Replacements in a minibinder against a bacterial CBS domain protein

The target was a bacterial CBS domain-containing protein, and the starting design was a helical minibinder of 74 residues. Nothing here was measured: the structures were predicted, and changes in binding came from a computational model judging those interfaces.

Target sequence: MPIGEICNREVVVADTSLSVTEAAGLMRTHHVGDLVIVEDRGGRRHPVGILTDRDIAVEVVAAGVNPEALTAGDIMAAELATLGESEGLYEALRYMRDKGVRRMPVVDGDGALVGILTLDDLLTLFAEELTNVAKLLSRERQHETDVRR

Starting design: HDRYFRILRELVELLIDFLLELSRDREFRERLRRVREAFRNGAGDEEAFARVAEEFLDLMKDNPDFRDFFRRVR

The binder's first helix lay across the target's Tyr90 to Arg97 and its long helix around Phe126 and Leu130, presenting mostly leucines and aromatic rings. Binder Tyr4 hydrogen-bonded to target Glu129, while binder Asp17 and Glu21 formed salt bridges with target Arg97. The third and fourth helices covered the target from Leu123 to Leu137.

Below, residues numbered above 74 belong to the target, and the rest to the binder unless stated. Each mutant was made from the best design so far and compared with it, and its replacements were dropped unless noted as kept.

The first mutant was L22E+F70L+R74Q. Leu22 had rested on Arg102 and Phe70 on Thr124, while Arg74 grazed the target's Asn8 and His31. By the model, it was much less likely to bind. No reliable pose emerged, though lost hydrophobic packing at 22 or 70 may have contributed.

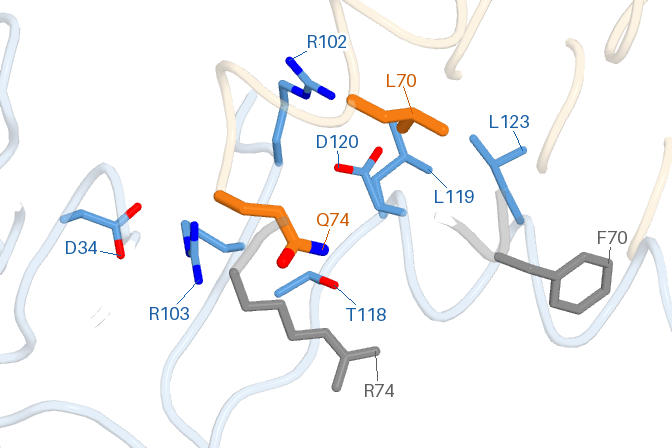
F70L and R74Q laid onto the earlier pose near target Arg102, Leu119 and Leu123, with old side chains gray, new ones orange and target residues blue. In every panel, a dashed line is a polar contact in that particular model; the discussion ignores those that don't recur across predictions.

F18T+S23N+V73A shrank a ring lying against Leu93, Met96, Arg97 and Leu119, and changed two residues without steady target contacts. The calculation strongly disfavored it. The binder could not be placed with confidence, leaving the responsible replacement unclear.

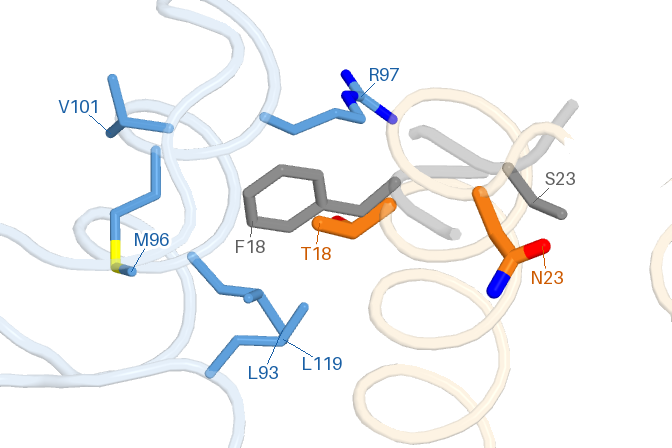
F18T and S23N, with target Leu93, Met96, Arg97 and Leu119.

In L14F+F18T+L57F, the same Phe18 replacement joined changes to Leu14, which touched Tyr90, Leu93, Arg94 and Arg97, and Leu57, which touched Ala127 and Leu130. This was computed to be unfavorable. The pose was uncertain; the new rings may have been too bulky for sites that held leucine.

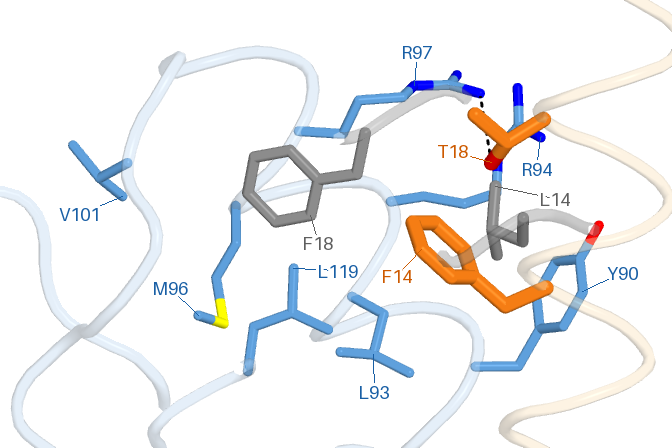
L14F and F18T, with target Tyr90, Leu93, Arg94 and Arg97.

L14N+E21Y+F56M altered Leu14 again, along with the Glu21 salt bridge to Arg97 and the Phe56 contact with Leu130. The model found it far less likely to bind and gave no dependable pose. Asparagine would probably cover the nonpolar surface of Tyr90 and Leu93 poorly.

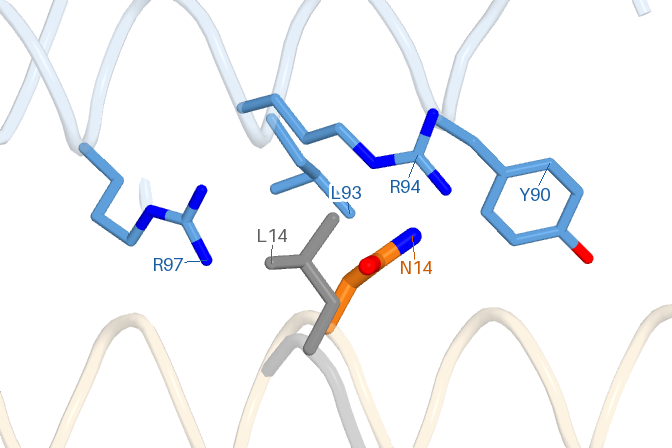
L14N, with target Tyr90, Leu93, Arg94 and Arg97.

Next came L14R+F70W+R74Y, changing the leucine beside Arg94 and Arg97, the ring on Thr124 and the loosely contacting terminal arginine. It was heavily disfavored by the calculation, with no trustworthy pose. A positive charge beside two target arginines was one plausible cause.

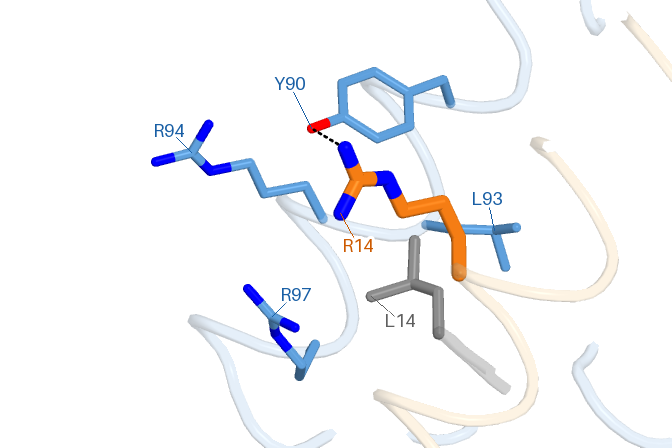
L14R, with target Tyr90, Leu93, Arg94 and Arg97.

L11T+L22F replaced Leu11, which sat against Leu89, Tyr90 and Phe126, and Leu22, on Arg102. The pair was computed to be unfavorable. Thr11 held Tyr90 and Phe126 but lost Leu89, while Phe22 spread over the Gly100, Val101 and Arg102 loop. Wider contact there did not necessarily mean a better fit.

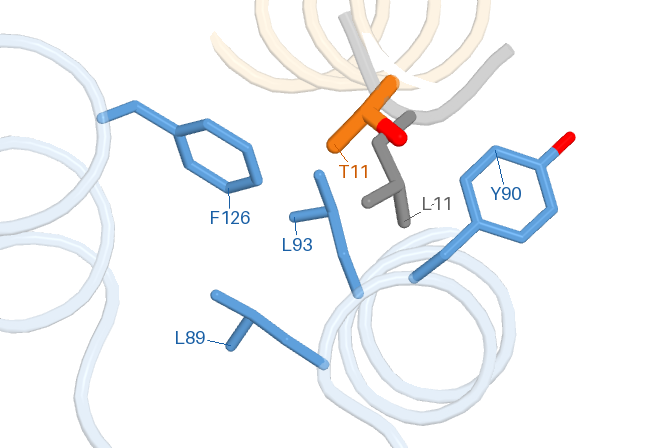
L11T, with target Leu89, Tyr90, Leu93 and Phe126.

In L8Q+L19F, the outgoing Leu8 had touched Phe126, Glu129 and Leu130, and Leu19 had touched Leu123. Binding became much less likely, by the model. No clear pose was found, but glutamine may have been ill suited to this largely hydrophobic patch.

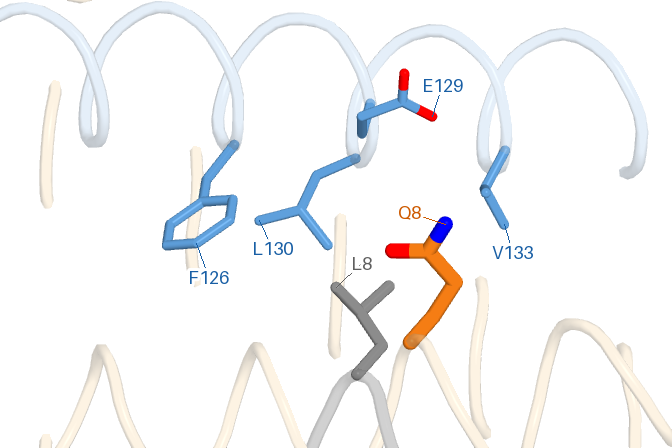
L8Q, with target Phe126, Glu129, Leu130 and Val133.

E21R+A50G reversed the charge of the glutamate paired with Arg97 and removed a methyl group lying on Leu137. The calculation strongly favored it, and it was kept as the best design so far. Arg21 packed against Arg97 and hydrogen-bonded to its backbone despite the like charges, while Gly50 only brushed Leu137. Elsewhere Val12 gained Phe126, and packing loosened at Leu19, Ala53 and Leu57. The backbone bond may have outweighed the salt bridge, although the glycine could also have helped the helices settle.

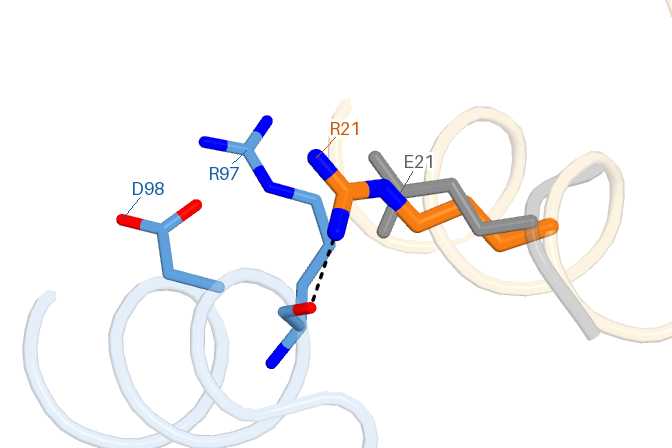
E21R, with target Arg97 and Asp98.

L8I+F49L+L57F changed three residues packed around Leu130, with Leu8 also touching Glu129 and Phe49 touching Val133. It was computed to be very unfavorable, and its pose was unresolved. All three stayed hydrophobic, suggesting that shape mattered as well as greasiness.

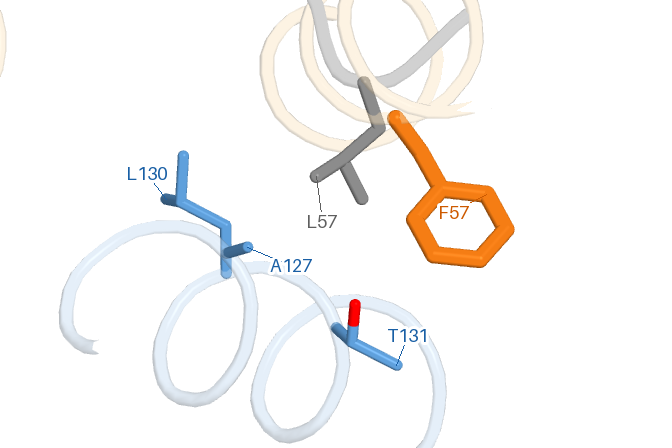
L57F laid onto the earlier pose, with target Ala127, Leu130 and Thr131.

For A53L+K61R+F69I, Ala53 had scarcely reached Leu130, Lys61 had no steady contact, and Phe69 lay on Asp120 and Leu123. By the model this mutant was more likely to bind, and all three replacements were kept. Leu53 packed against Leu130, Val133 and Ala134, Ile69 added Thr124, and Arg61 grazed Thr131. Arg21 also gained a bond to the Asp98 backbone, while Leu8 shifted from Glu129 to Val133. Leucine plausibly filled space that alanine had left open, though its share was not isolated.

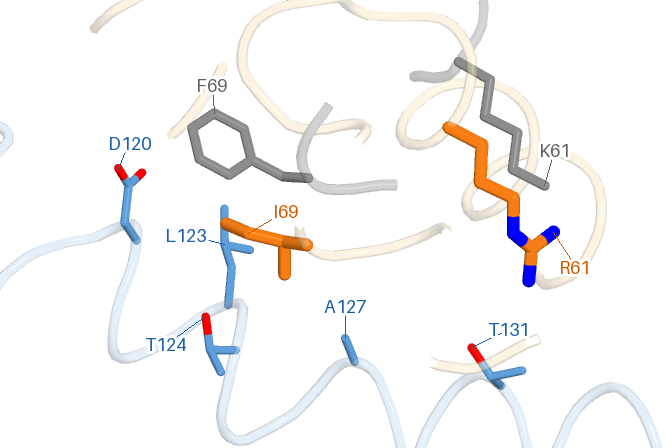
F69I and K61R, with target Asp120, Leu123, Thr124 and Thr131.

E10D+L22F+V73A involved Glu10, without steady contact, Leu22, now on the Gly100 to Arg102 loop, and Val73, now on Ala127, Glu128 and Thr131. The calculation disfavored it. Phe22 reached nothing new, Ala73 lost Thr131, and the bond from Arg21 to Asp98 disappeared. The larger ring may have disturbed neighboring Arg21.

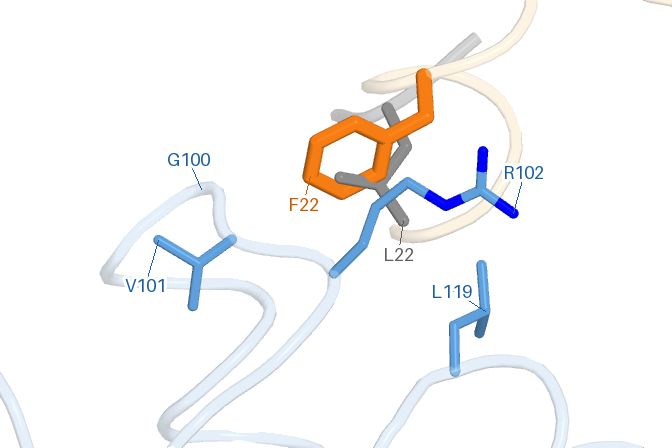
L22F, with target Gly100, Val101, Arg102 and Leu119.

Y4F+R51Q+L53Q removed the hydroxyl of Tyr4, which bonded to Glu129, and replaced Arg51, barely at Arg141, and Leu53, on Leu130, Val133 and Ala134. The model rated it much less likely to bind. The pose shifted, with Phe4 retaining Val133 but no hydrogen bond, and Gln51 making no steady contact. Gln53 kept Leu130 and bonded to Thr131 but gave up Val133 and Ala134, apparently a poor exchange.

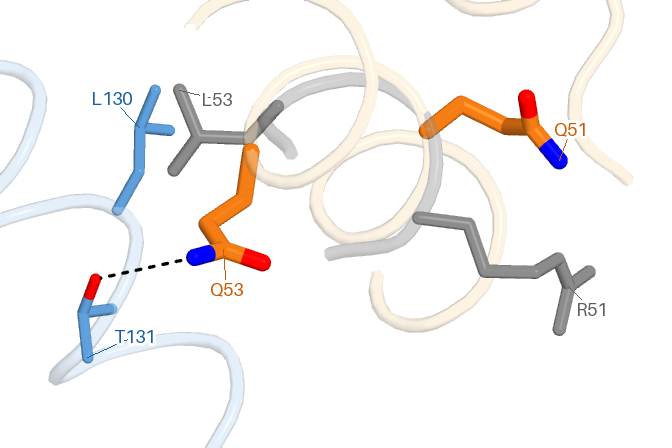
L53Q and R51Q, with the old binder laid onto the new pose beside target Leu130 and Thr131.

Y4R+I69L changed the tyrosine on Glu129 and Val133 and the isoleucine on Asp120, Leu123 and Thr124. The result was computed to be unfavorable. Arg4 found no steady partner, even though Glu129 offered an opposite charge, and Leu69 lost Thr124. Either loss could have mattered.

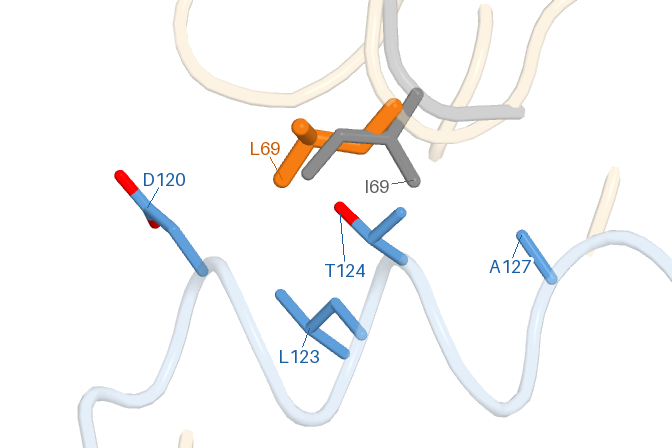
I69L, with target Asp120, Leu123, Thr124 and Ala127.

L8Y+L22F+L53I replaced leucines resting on Val133, on the Gly100 loop and on the Leu130, Val133 and Ala134 patch, respectively. It was strongly disfavored by the calculation. Tyr8 gained a hydrogen bond to Glu129 and Phe22 held the same loop, but Ile53 reached only Ala134, and Arg21 again lost Asp98. Branching close to the backbone may have denied isoleucine the reach of leucine.

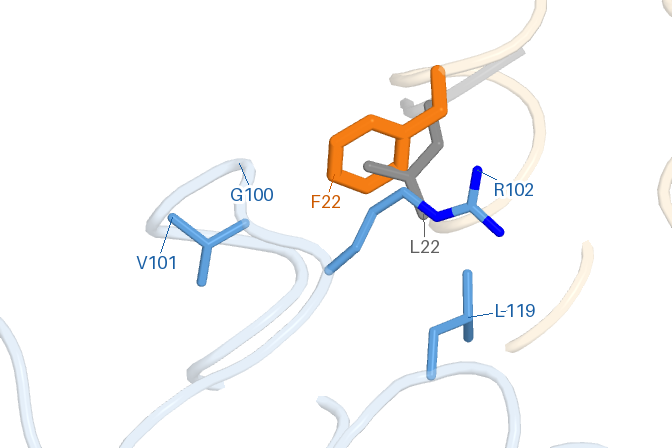
L22F, with target Gly100, Val101, Arg102 and Leu119.

In E46F+L57R+M60L, Glu46 had touched Leu137 near the like-charged Glu140, Leu57 had touched Leu130, and Met60 had touched Leu123. This mutant was far less likely to bind, by the model, and had no credible pose. Placing a charge against Leu130 may have cost more than any relief of repulsion at 46.

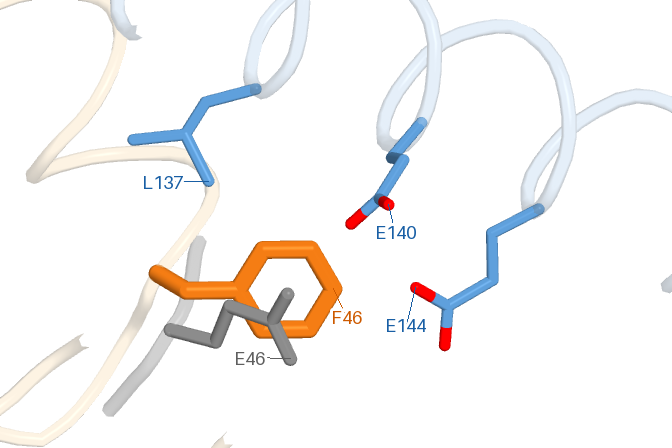
E46F, with target Leu137, Glu140 and Glu144.

L11T+E47A shortened Leu11, on Tyr90 and Phe126, and Glu47, on Arg141. The calculation was essentially indifferent, so the best design so far stood. Thr11 retained both aromatic partners, Ala47 barely reached Arg141, and Leu15 gained Phe126. Threonine's apparent tolerance here cast suspicion on L22F in the earlier pairing, although the background had changed.

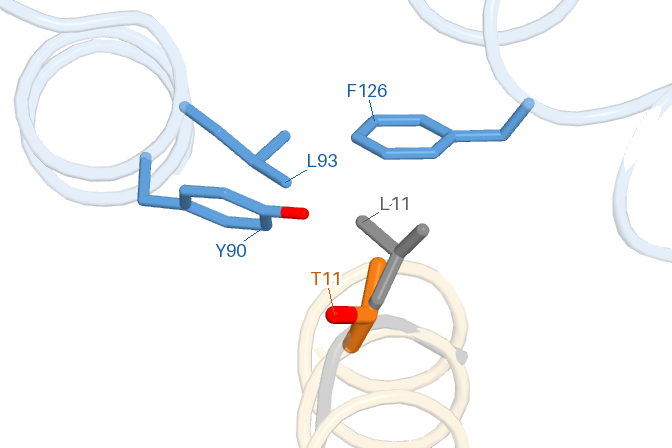
L11T, with target Tyr90, Leu93 and Phe126.

L11I+L19D+L53Y changed Leu11 on the same two rings, Leu19 at the fringe of Leu119, and Leu53 on Leu130, Val133 and Ala134. It was computed to be highly unfavorable, with no convincing pose. Tyrosine may have overfilled its site, or aspartate may have disturbed the binder's helix.

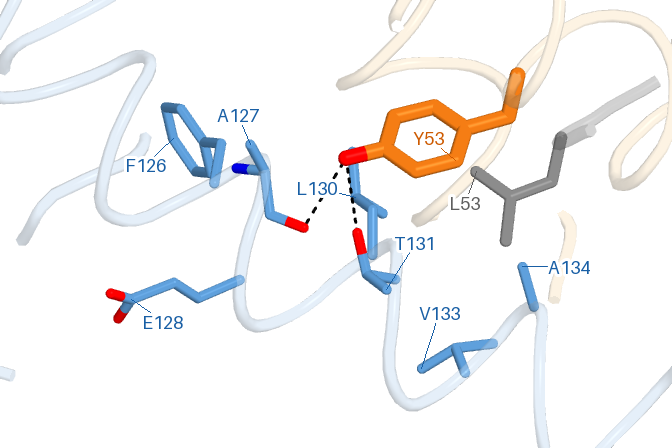
L53Y, with target Leu130, Thr131, Val133 and Ala134.

F18T+V73A+R74Q trimmed Phe18, on Leu93, Met96, Arg97, Val101 and Leu119, and Val73, on Ala127, Glu128 and Thr131, and replaced Arg74, which grazed Lys135. The calculation favored it, and it was kept. Thr18 retained only Leu93 and Arg97, Ala73 lost Thr131, Gln74 brushed Thr131 and Lys135, and Leu15 moved from Leu123 to Phe126. These contacts did not explain the gain, though removing a positive charge near Lys135 might have helped. Each replacement had appeared in a disfavored mutant, so its effect seemed to depend on context.

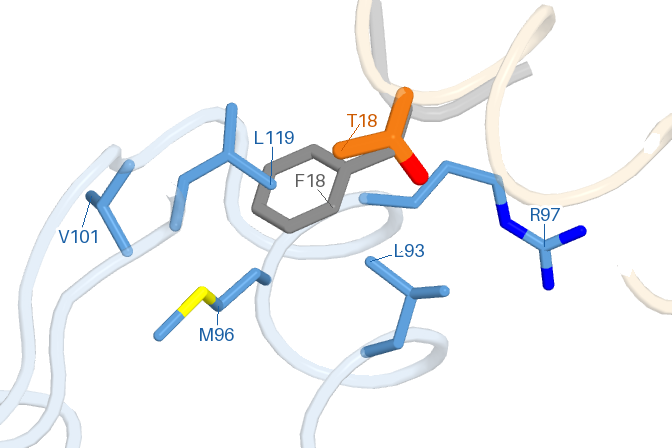
F18T, with target Leu93, Met96, Arg97, Val101 and Leu119.

That mutant was the best overall, carrying F18T+E21R+A50G+A53L+K61R+F69I+V73A+R74Q. Its interface was confidently predicted, and by the model it was far more likely to bind than the start.

Final design: HDRYFRILRELVELLIDTLLRLSRDREFRERLRRVREAFRNGAGDEEAFGRVLEEFLDLMRDNPDFRDIFRRAQ

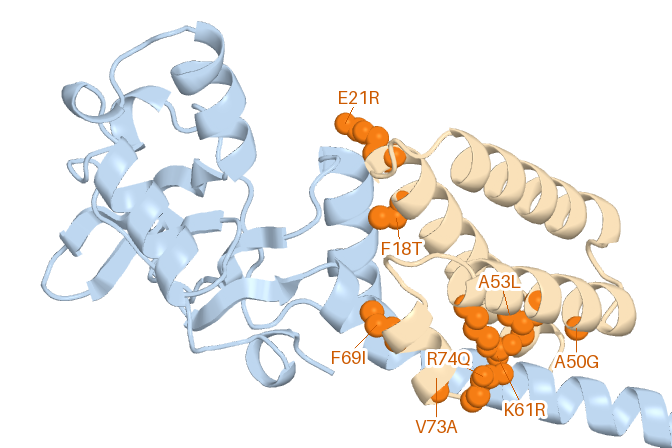
The final complex, with the target pale blue, the binder pale orange and side chains differing from the start as orange spheres.

The predictions favored well-fitted hydrophobic side chains along the target's long helix: Leu53 on Leu130, Val133 and Ala134, Leu57 on Leu130, Leu8 on Val133, and Ile69 and Phe70 around Leu123. Across the site, they favored Leu14 against Leu93, Arg94 and Arg97, and Leu22 on the Gly100 loop. The preferred polar anchors were Tyr4, bonded to Glu129, and Arg21, bonded to the backbone of Arg97 and Asp98. Positions 11 and 18 could accept threonine in some settings.

The predictions argued against polar or charged residues at 8, 14, 53 and 57, aromatic rings there or at 22, isoleucine at 8 or 53, and losing Tyr4. Since every mutant combined replacements, these preferences remained inferences from recurring patterns.